A single phenylalanine is the only aromatic residue in this binding site, where it keeps company with leucines, valines and a cluster of aspartates. The target is a nucleotidyltransferase domain-containing protein from Actinomycetota, and the binder is a nanobody. All structures and binding effects here are computational predictions, with no experimental measurements behind them.

Target sequence: MGSLPVTELRDLLTAHRAAVLDLLARRGAVNPRVFGSVARGDADTASDIDLLIELPGVRPGAELMAVLALAHELSELLGVKVDVVTNRLLRGGLSRAVQDDATPL

Starting nanobody: QVQLVESGGGLVQPGRSLRLSCAASGYSGVILRMAWYRQAPGKQRELVASIRIDGSTRYADSVKGRFTISRDNGKNTVYLQMNSLKPEDTAVYYCNVNFSDYWGQGTQVTVSS

Predicted complex (target, then binder):
Amino acid sequence: MGSLPVTELRDLLTAHRAAVLDLLARRGAVNPRVFGSVARGDADTASDIDLLIELPGVRPGAELMAVLALAHELSELLGVKVDVVTNRLLRGGLSRAVQDDATPL
Amino acid sequence: QVQLVESGGGLVQPGRSLRLSCAASGYSGVILRMAWYRQAPGKQRELVASIRIDGSTRYADSVKGRFTISRDNGKNTVYLQMNSLKPEDTAVYYCNVNFSDYWGQGTQVTVSS
Repeated sequence: MGSLPVTELRDLLTAHRAAVLDLLARRGAVNPRVFGSVARGDADTASDIDLLIELPGVRPGAELMAVLALAHELSELLGVKVDVVTNRLLRGGLSRAVQDDATPL
Repeated sequence: QVQLVESGGGLVQPGRSLRLSCAASGYSGVILRMAWYRQAPGKQRELVASIRIDGSTRYADSVKGRFTISRDNGKNTVYLQMNSLKPEDTAVYYCNVNFSDYWGQGTQVTVSS
């Protein structure tokens, strides 16, 4: 499956919402939010899915591996590239605009 | 303090190439994502390309097949190889790390005959 329009990526997330949430829950991820082009609805850009989560039960030293594993597993589930971040991994450096644009999954 | 230093811009003729680089220093924590954005006069800043720590990449449709992003994780440095440059690629190019508000001064790329 190649690059999809933003509207199709949003529909893909909606159609697989339960499976996405189950996968996130198995790794202790909470408060999932979509950001980036999918959240803004930007048409016809090369879009991946950008996901902001929290991993409260994961120690800081293990968080990078958990984020990379989630990104891989979600990408396999959805058939498109998924980028996963947490505020803690980014040391609170996520831009205000991204935080304002983020919408609950 | 976080510093992002872009370099490699210049004035070139259409069809030529440039290679941009950006070194990130002073960032505490992992740099999961590095990206190039560009902003032409009167336009909004737009994503050109991004690369994650695992090597996966994303490109704007307008540059696919012409531009290549790469990174050196050991140096926290991101590169943009820009081939087959067009006048519409004229912009100030900025790098960014981790979807942050940290920005460098940018490097000007001008493509004109």

Numbering runs sequentially along each chain, not by an antibody scheme. That phenylalanine is the target's Phe35, and together with Val85 and Leu94 it meets Phe99 of the nanobody's CDR3. CDR1 lies against the target's Leu64, Val85, Leu89 and Leu90, while CDR2 reaches Leu68 and the acidic Asp48, Asp50 and Asp83. Each mutant alters the nanobody and is compared with the working design, the best one so far.

## Mutant 1

S28T/T57S/N98Y/D101S scores far below the starting design, which we keep. No reliable pose emerges. In CDR3, tyrosine adds bulk where Asn98 meets the target's Leu90, and serine replaces the Asp101 that hydrogen-bonds to the target's Arg96 backbone. Either could matter, but simultaneous mutations prevent us from assigning blame.

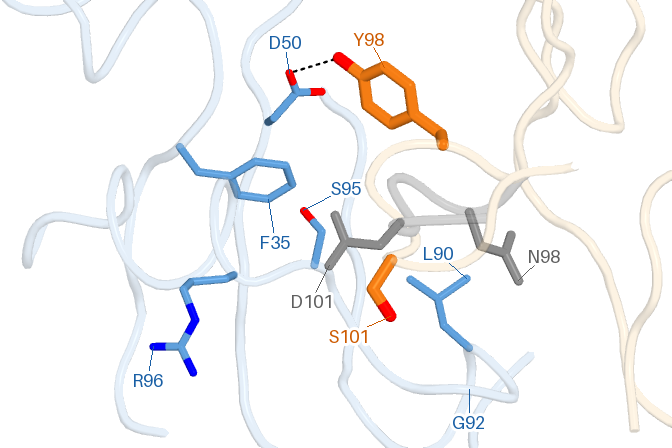
N98Y and D101S near the target's Leu90, Ser95 and Arg96, with old side chains gray, new ones orange and target residues blue. In every panel, a dashed line is a polar contact in that particular model; the text counts only contacts that most of the models share.

## Mutant 2

F99Y is predicted to boost binding and becomes the working design. This CDR3 ring still lies against the target's Phe35, Val85 and Leu94, and the backbone pairing with Ser95 survives. Tyrosine adds hydrogen bonds to the target's Asp50 and Asp83, so its hydroxyl probably exploits the acidic rim of a hydrophobic pocket. The nanobody's Ile53 also gains contact with the target's Leu64.

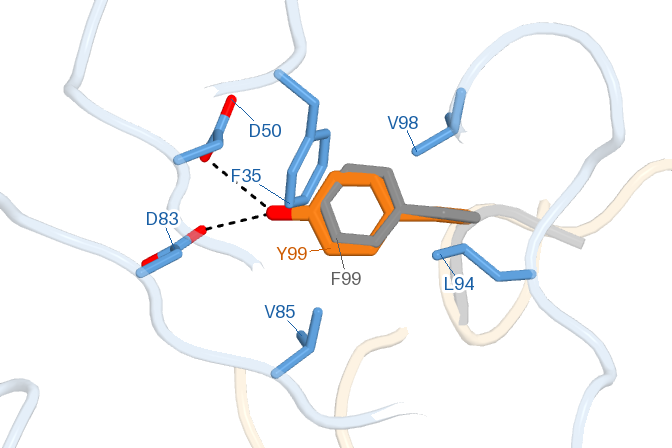
F99Y among the target's Phe35, Asp50, Asp83, Val85 and Leu94.

## Mutant 3

With N98H, the modelled interaction gets much weaker, and asparagine stays. Histidine still touches the target's Leu90, but CDR1 suffers: Tyr27 loses its hydrogen bond to the Leu90 backbone, and Val30 leaves the target's Leu89. The larger ring may disturb how the neighboring loop sits.

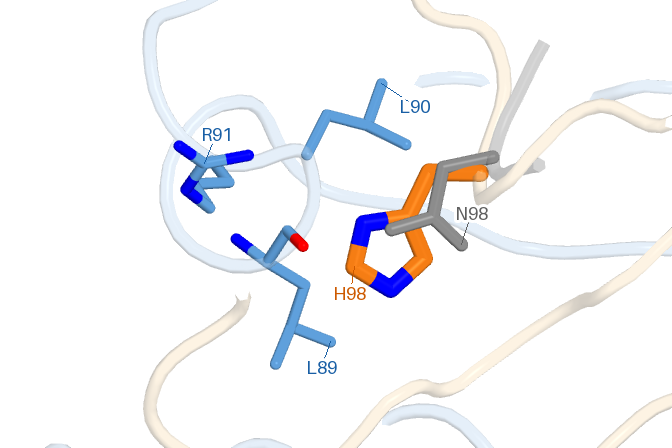
N98H beside the target's Leu89, Leu90 and Arg91.

## Mutant 4

R52Y is computed to be unfavorable and is dropped. In CDR2, Arg52 forms a salt bridge with the target's Asp83, whereas tyrosine only rests against it. The nanobody's Thr57 also loses its backbone hydrogen bond to the target's Lys81, suggesting that the broad ring shifts the loop.

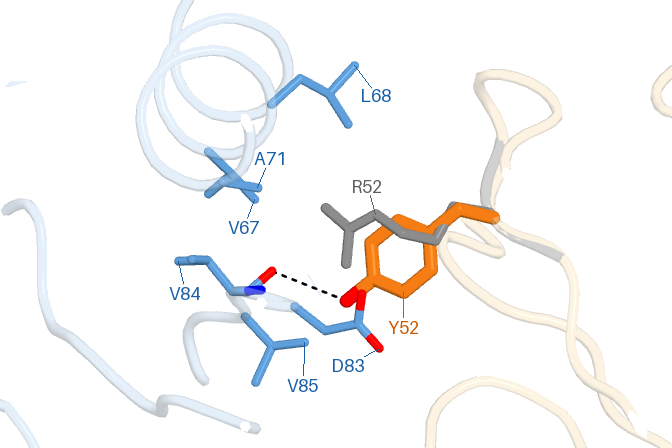
R52Y near the target's Leu68, Asp83 and Val85.

## Mutant 5

S28R/V30P/L32G/Y99Q is expected to be a much weaker binder and is set aside. Its placement on the target is uncertain. Glutamine removes the ring from the target's Phe35 pocket, while proline and glycine alter the CDR1 backbone where Val30 and Leu32 meet the target's Leu89 and Leu90. Lost hydrophobic contact is a plausible cause.

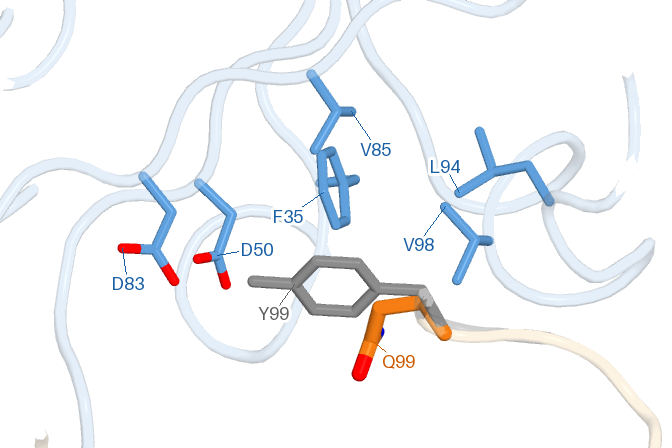
Y99Q laid onto the earlier design's pose, near the target's Phe35, Asp50, Asp83 and Val85.

## Mutant 6

S28T/R52L/D54T/S56M scores below the working design, so none of it is kept. In CDR2, Leu52 touches the target's Asp83 without a salt bridge, Thr54 maintains contact with the target's Leu68, and Met56 only grazes the surface. Neighboring Ile53 loses the target's Leu64 and Leu68, which may contribute, though no single mutation can be held responsible.

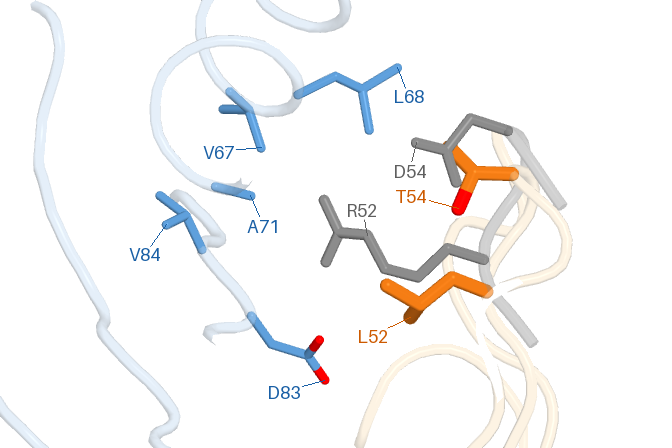
R52L and D54T near the target's Val67, Leu68 and Asp83.

## Mutant 7

S28G/G29R/L32F/Y99F is predicted to diminish binding sharply and is discarded. The model finds no dependable pose. Phe99 gives up tyrosine's hydrogen bonds to the target's aspartates, but the starting design accommodates that same ring. Suspicion therefore also falls on CDR1, where Arg29 brings positive charge near the target's Arg91 and Phe32 adds bulk near its Leu90.

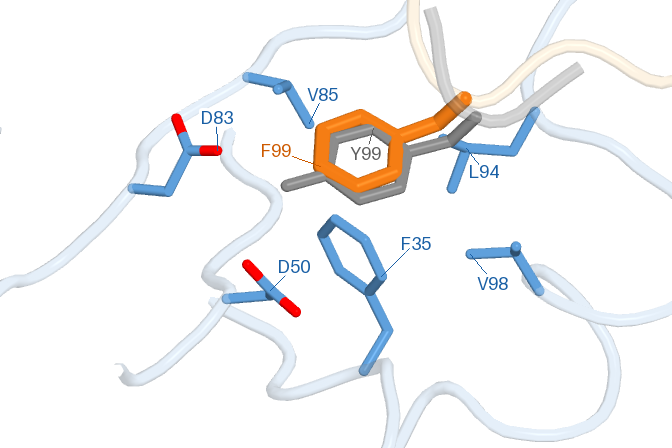
Y99F among the target's Phe35, Asp50, Asp83 and Val85.

## Mutant 8

G29A/T57G/Y59F/Y99W is expected to be a stronger binder, and all four mutations carry forward. Trp99 gives up the hydroxyl's hydrogen bonds but spreads across the target's Phe35, Asp83, Val85 and Leu94, still pairing with the Ser95 backbone. In CDR1, Ala29 settles against the target's Leu90 and Arg91, where glycine had little contact.

In CDR2, Gly57 has no steady contact and Phe59 remains peripheral, while Arg52 gains a salt bridge to the target's Asp48. The nanobody's Tyr27 loses its hydrogen bond, and Ile53 its leucine contacts. Added packing may outweigh these losses, but the credit belongs to the set.

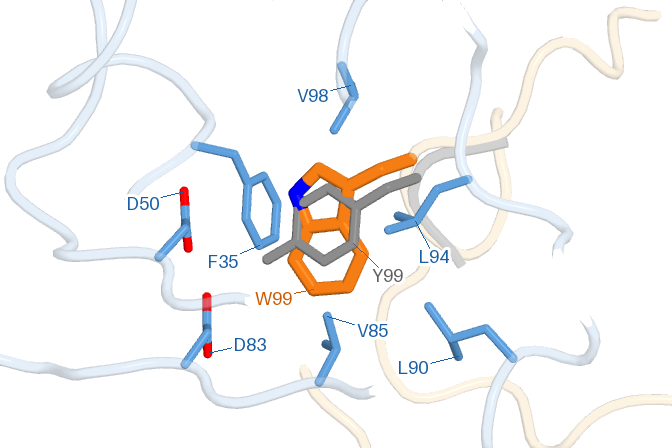
Y99W among the target's Phe35, Asp83, Val85, Leu90 and Leu94.

## Mutant 9

For R52Y/G57T/W99G/D101N, the modelled interaction gets far weaker, and the working design stands. No trustworthy complex is predicted. Glycine at 99 would leave the target's Phe35 pocket empty, Tyr52 cannot form salt bridges, and Asn101 removes a negative charge near the target's Arg96. Their effects cannot be separated.

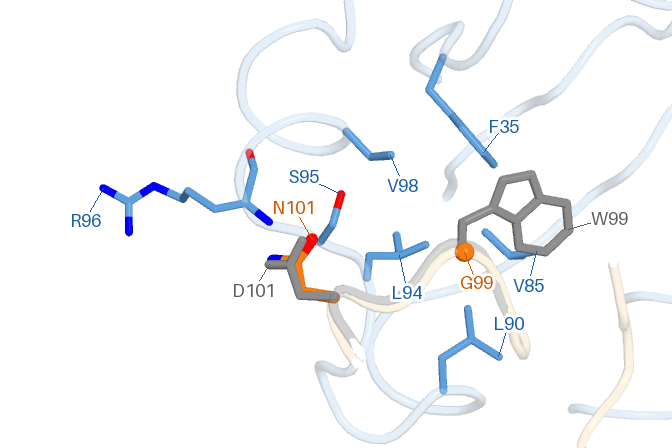
W99G and D101N laid onto the earlier design's pose, near the target's Phe35, Leu94, Ser95 and Arg96.

## Mutant 10

R52I is computed to be favorable and joins the working design. Isoleucine surrenders the salt bridges to the target's Asp48 and Asp83, though it still touches Asp83, and the nanobody's Leu32 loses the target's Leu90. In return, Ile53 regains the target's Leu64 and Leu68, and Gly57 makes a backbone hydrogen bond to its Lys81.

A compact, β-branched side chain may seat CDR2 better. Merely removing the charge seems insufficient, given the results with tyrosine and leucine, although those appear in different sequence backgrounds.

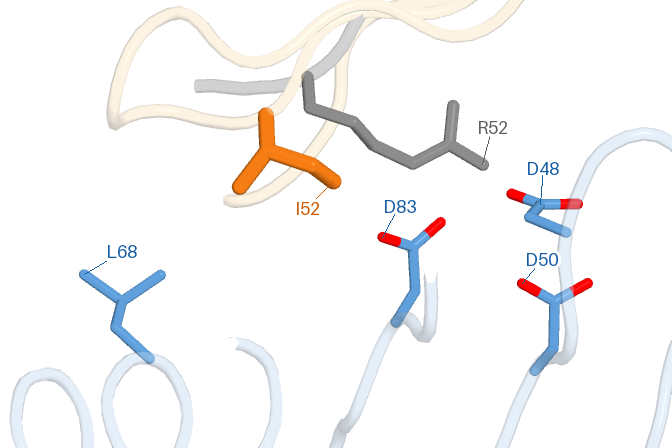
R52I near the target's Asp48, Asp50, Leu68 and Asp83.

## Mutant 11

L32I scores below the working design, so leucine remains. This CDR1 side chain trades contact with the target's Val85 for Leu64, Leu89 and Leu90. The contacts alone do not explain the drop, a reminder that touching more hydrophobic residues need not mean a better fit.

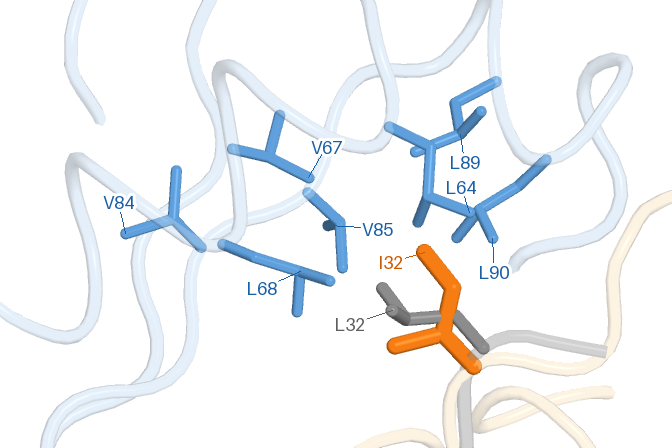
L32I among the target's Leu64, Val85, Leu89 and Leu90.

## Mutant 12

D54Q/G57R/N98S/D101K is expected to be a far weaker binder and goes no further. The prediction does not settle on a pose. Arg57 puts positive charge near the target's Lys81, and Lys101 does so near its Arg96, so repulsion is possible. Ser98 also shortens the side chain that meets the target's Leu90.

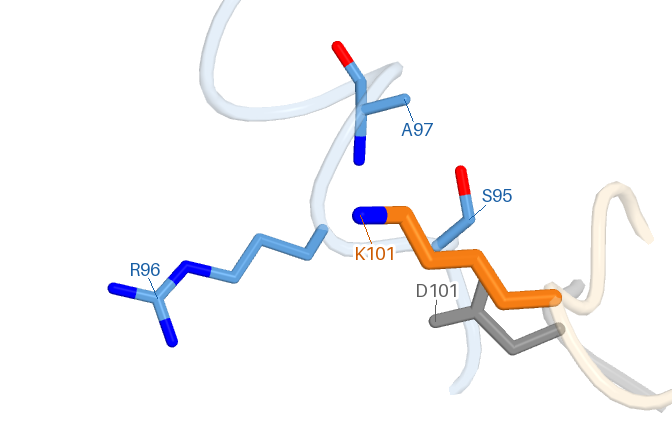
D101K laid onto the earlier design's pose, beside the target's Ser95, Arg96 and Ala97.

## Mutant 13

I53G/D54R/S56N/D101Y is computed to be highly unfavorable and is not adopted. With no credible pose, we can only reason from what is removed. Gly53 has no side chain to cover the target's Leu64 and Leu68, and bulky Tyr101 replaces the aspartate that bonds to the target's Arg96 backbone.

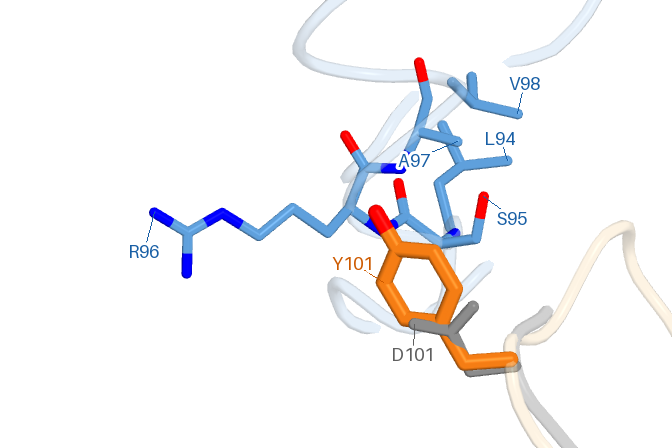
D101Y laid onto the earlier design's pose, near the target's Leu94, Ser95 and Arg96.

## Mutant 14

N98D is predicted to diminish binding greatly, and we keep Asn98. Aspartate still touches the target's Leu90, but in CDR1, Ala29 loses that leucine and Val30 loses the target's Leu89. Since aspartate matches asparagine in size, the cost may come from placing a charge against leucine or losing the amide's hydrogen-bond donor. As with histidine, CDR1 loosens.

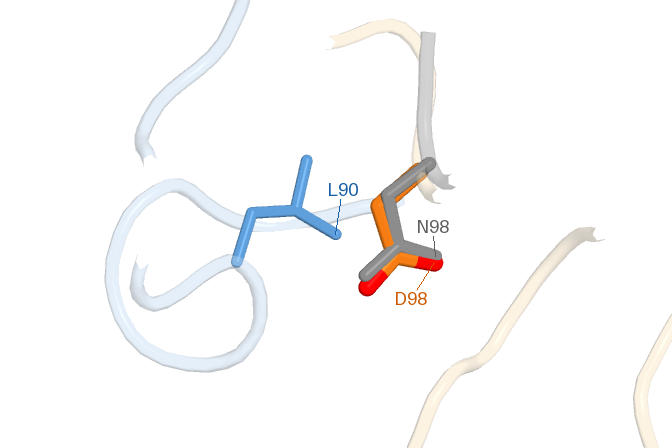
N98D beside the target's Leu90.

## Mutant 15

Y27D/L32G/R58L/D101Q scores well below the working design and is left behind. Its binding mode is unresolved. Leu58 cannot reproduce arginine's salt bridges to the target's Asp48 and Asp83, Gly32 removes the side chain that touches its Val85, and Gln101 neutralizes the acid near its Arg96. All three loops change, so the cause stays open.

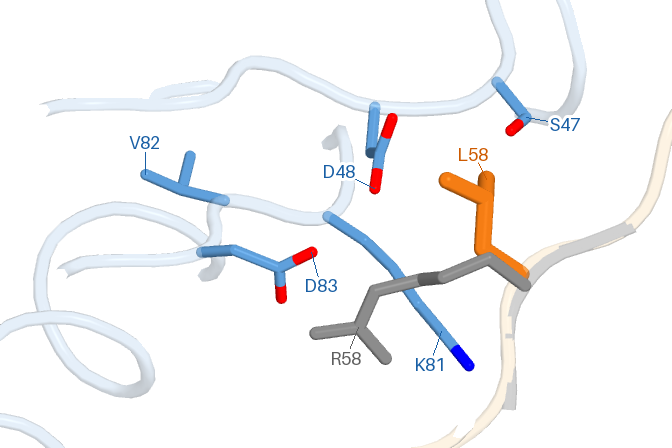
R58L laid onto the earlier design's pose, near the target's Asp48, Lys81 and Asp83.

## Mutant 16

With V30F/W99V/S100I/D101E, the modelled interaction gets much weaker, and the working design is unchanged. There is no convincing pose to inspect. Valine is probably too small to replace Trp99 in the target's Phe35 pocket, and Phe30 may crowd its Leu89. Glu101 keeps the negative charge but holds it farther out.

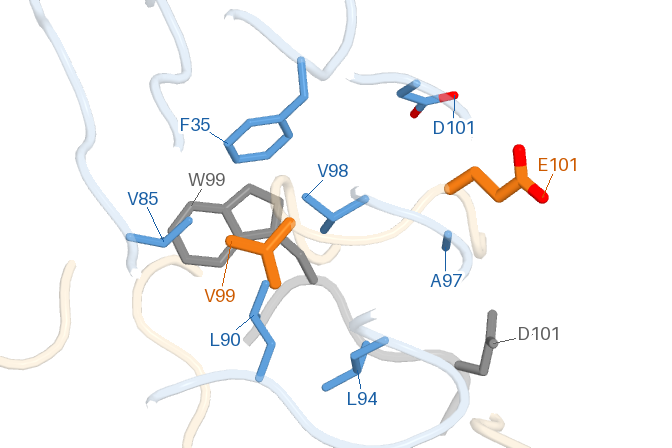
W99V and D101E near the target's Phe35, Val85, Leu90 and Leu94.

## Mutant 17

L32P is computed to be strongly unfavorable, so Leu32 stays. This one mutation leaves the complex without a reliable pose. Proline shortens the reach toward the target's Val85, removes a backbone NH and restricts the chain, which could distort CDR1.

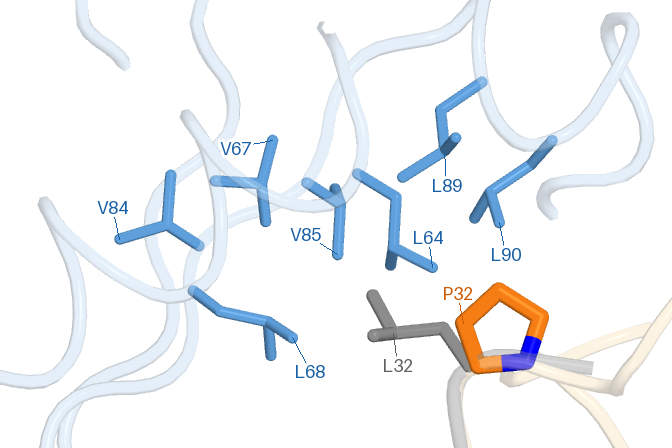
L32P laid onto the earlier design's pose, near the target's Leu64, Val85 and Leu89.

## Mutant 18

S100R is expected to be a much weaker binder, and serine is retained. In CDR3, Ser100 only brushes the target's Gly93 and Ser95, yet with arginine no clear pose is found. Those light contacts explain little; the long, positive side chain may crowd this target loop or be repelled by its Arg91 and Arg96.

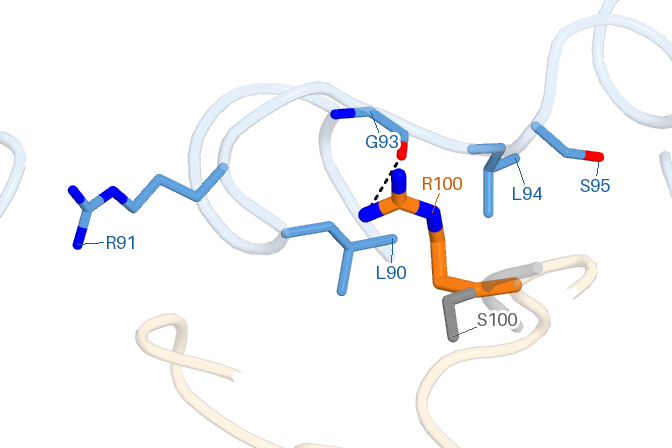
S100R near the target's Arg91, Gly93, Leu94 and Ser95.

## Mutant 19

N98H, now in the current working design, scores far below it and is not kept. This time even the pose is uncertain. Histidine fares poorly in both backgrounds, which suggests that the spot beside the target's Leu90 suits a small, neutral amide.

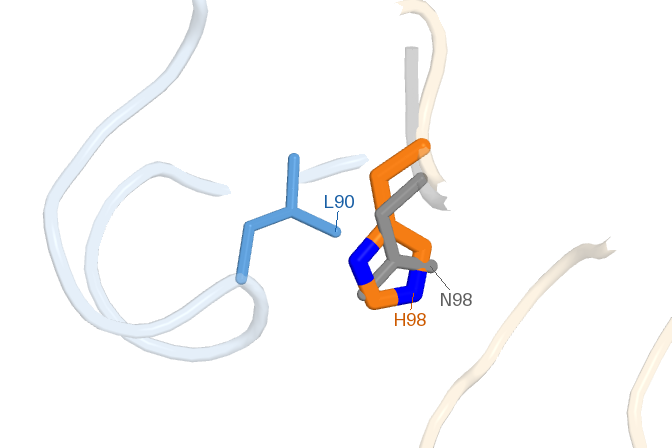
N98H next to the target's Leu90.

## What the target wants

The best design overall is mutant 10, carrying G29A/R52I/T57G/Y59F/F99W relative to the start. It is expected to be a much stronger binder than the starting nanobody, and its interface is predicted with confidence.

Final nanobody: QVQLVESGGGLVQPGRSLRLSCAASGYSAVILRMAWYRQAPGKQRELVASIIIDGSGRFADSVKGRFTISRDNGKNTVYLQMNSLKPEDTAVYYCNVNWSDYWGQGTQVTVSS

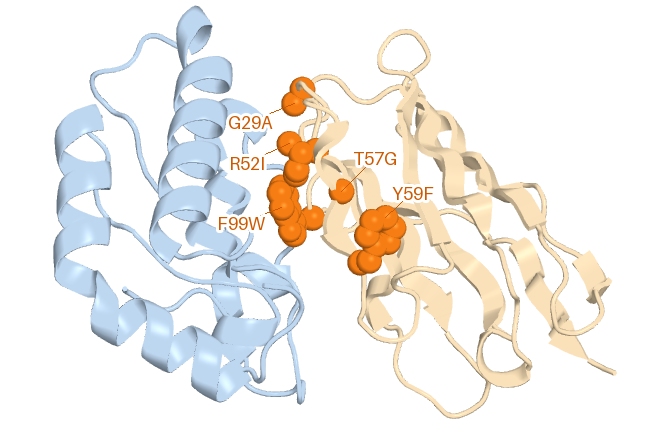
The whole final complex, with the target pale blue, the nanobody pale orange and side chains that differ from the start as orange spheres.

In CDR3, the predictions favor a large aromatic at 99, filling the pocket formed by the target's Phe35, Val85 and Leu94 while pairing with the Ser95 backbone. Tyrosine helps on its own, and tryptophan is part of a still better combination. Around it they favor Asn98 against the target's Leu90, a small Ser100, and Asp101 bonded to the target's Arg96 backbone, although position 101 is never varied alone.

In CDR1, the favored design covers the target's Val85, Leu89 and Leu90 with modest aliphatic side chains: Ala29, Val30 and Leu32. In CDR2, it places Ile52 against the target's Asp83 and Ile53 against its Leu64 and Leu68, while Arg58 supplies salt bridges to the target's Asp48 and Asp83.

The predictions argue against histidine or aspartate at 98, isoleucine or proline at 32, tyrosine at 52 and arginine at 100. Nonaromatic residues at 99 also look risky, though they appear only alongside other mutations. Overall, the models favor close shape fit and well-seated loops, even at the price of a salt bridge.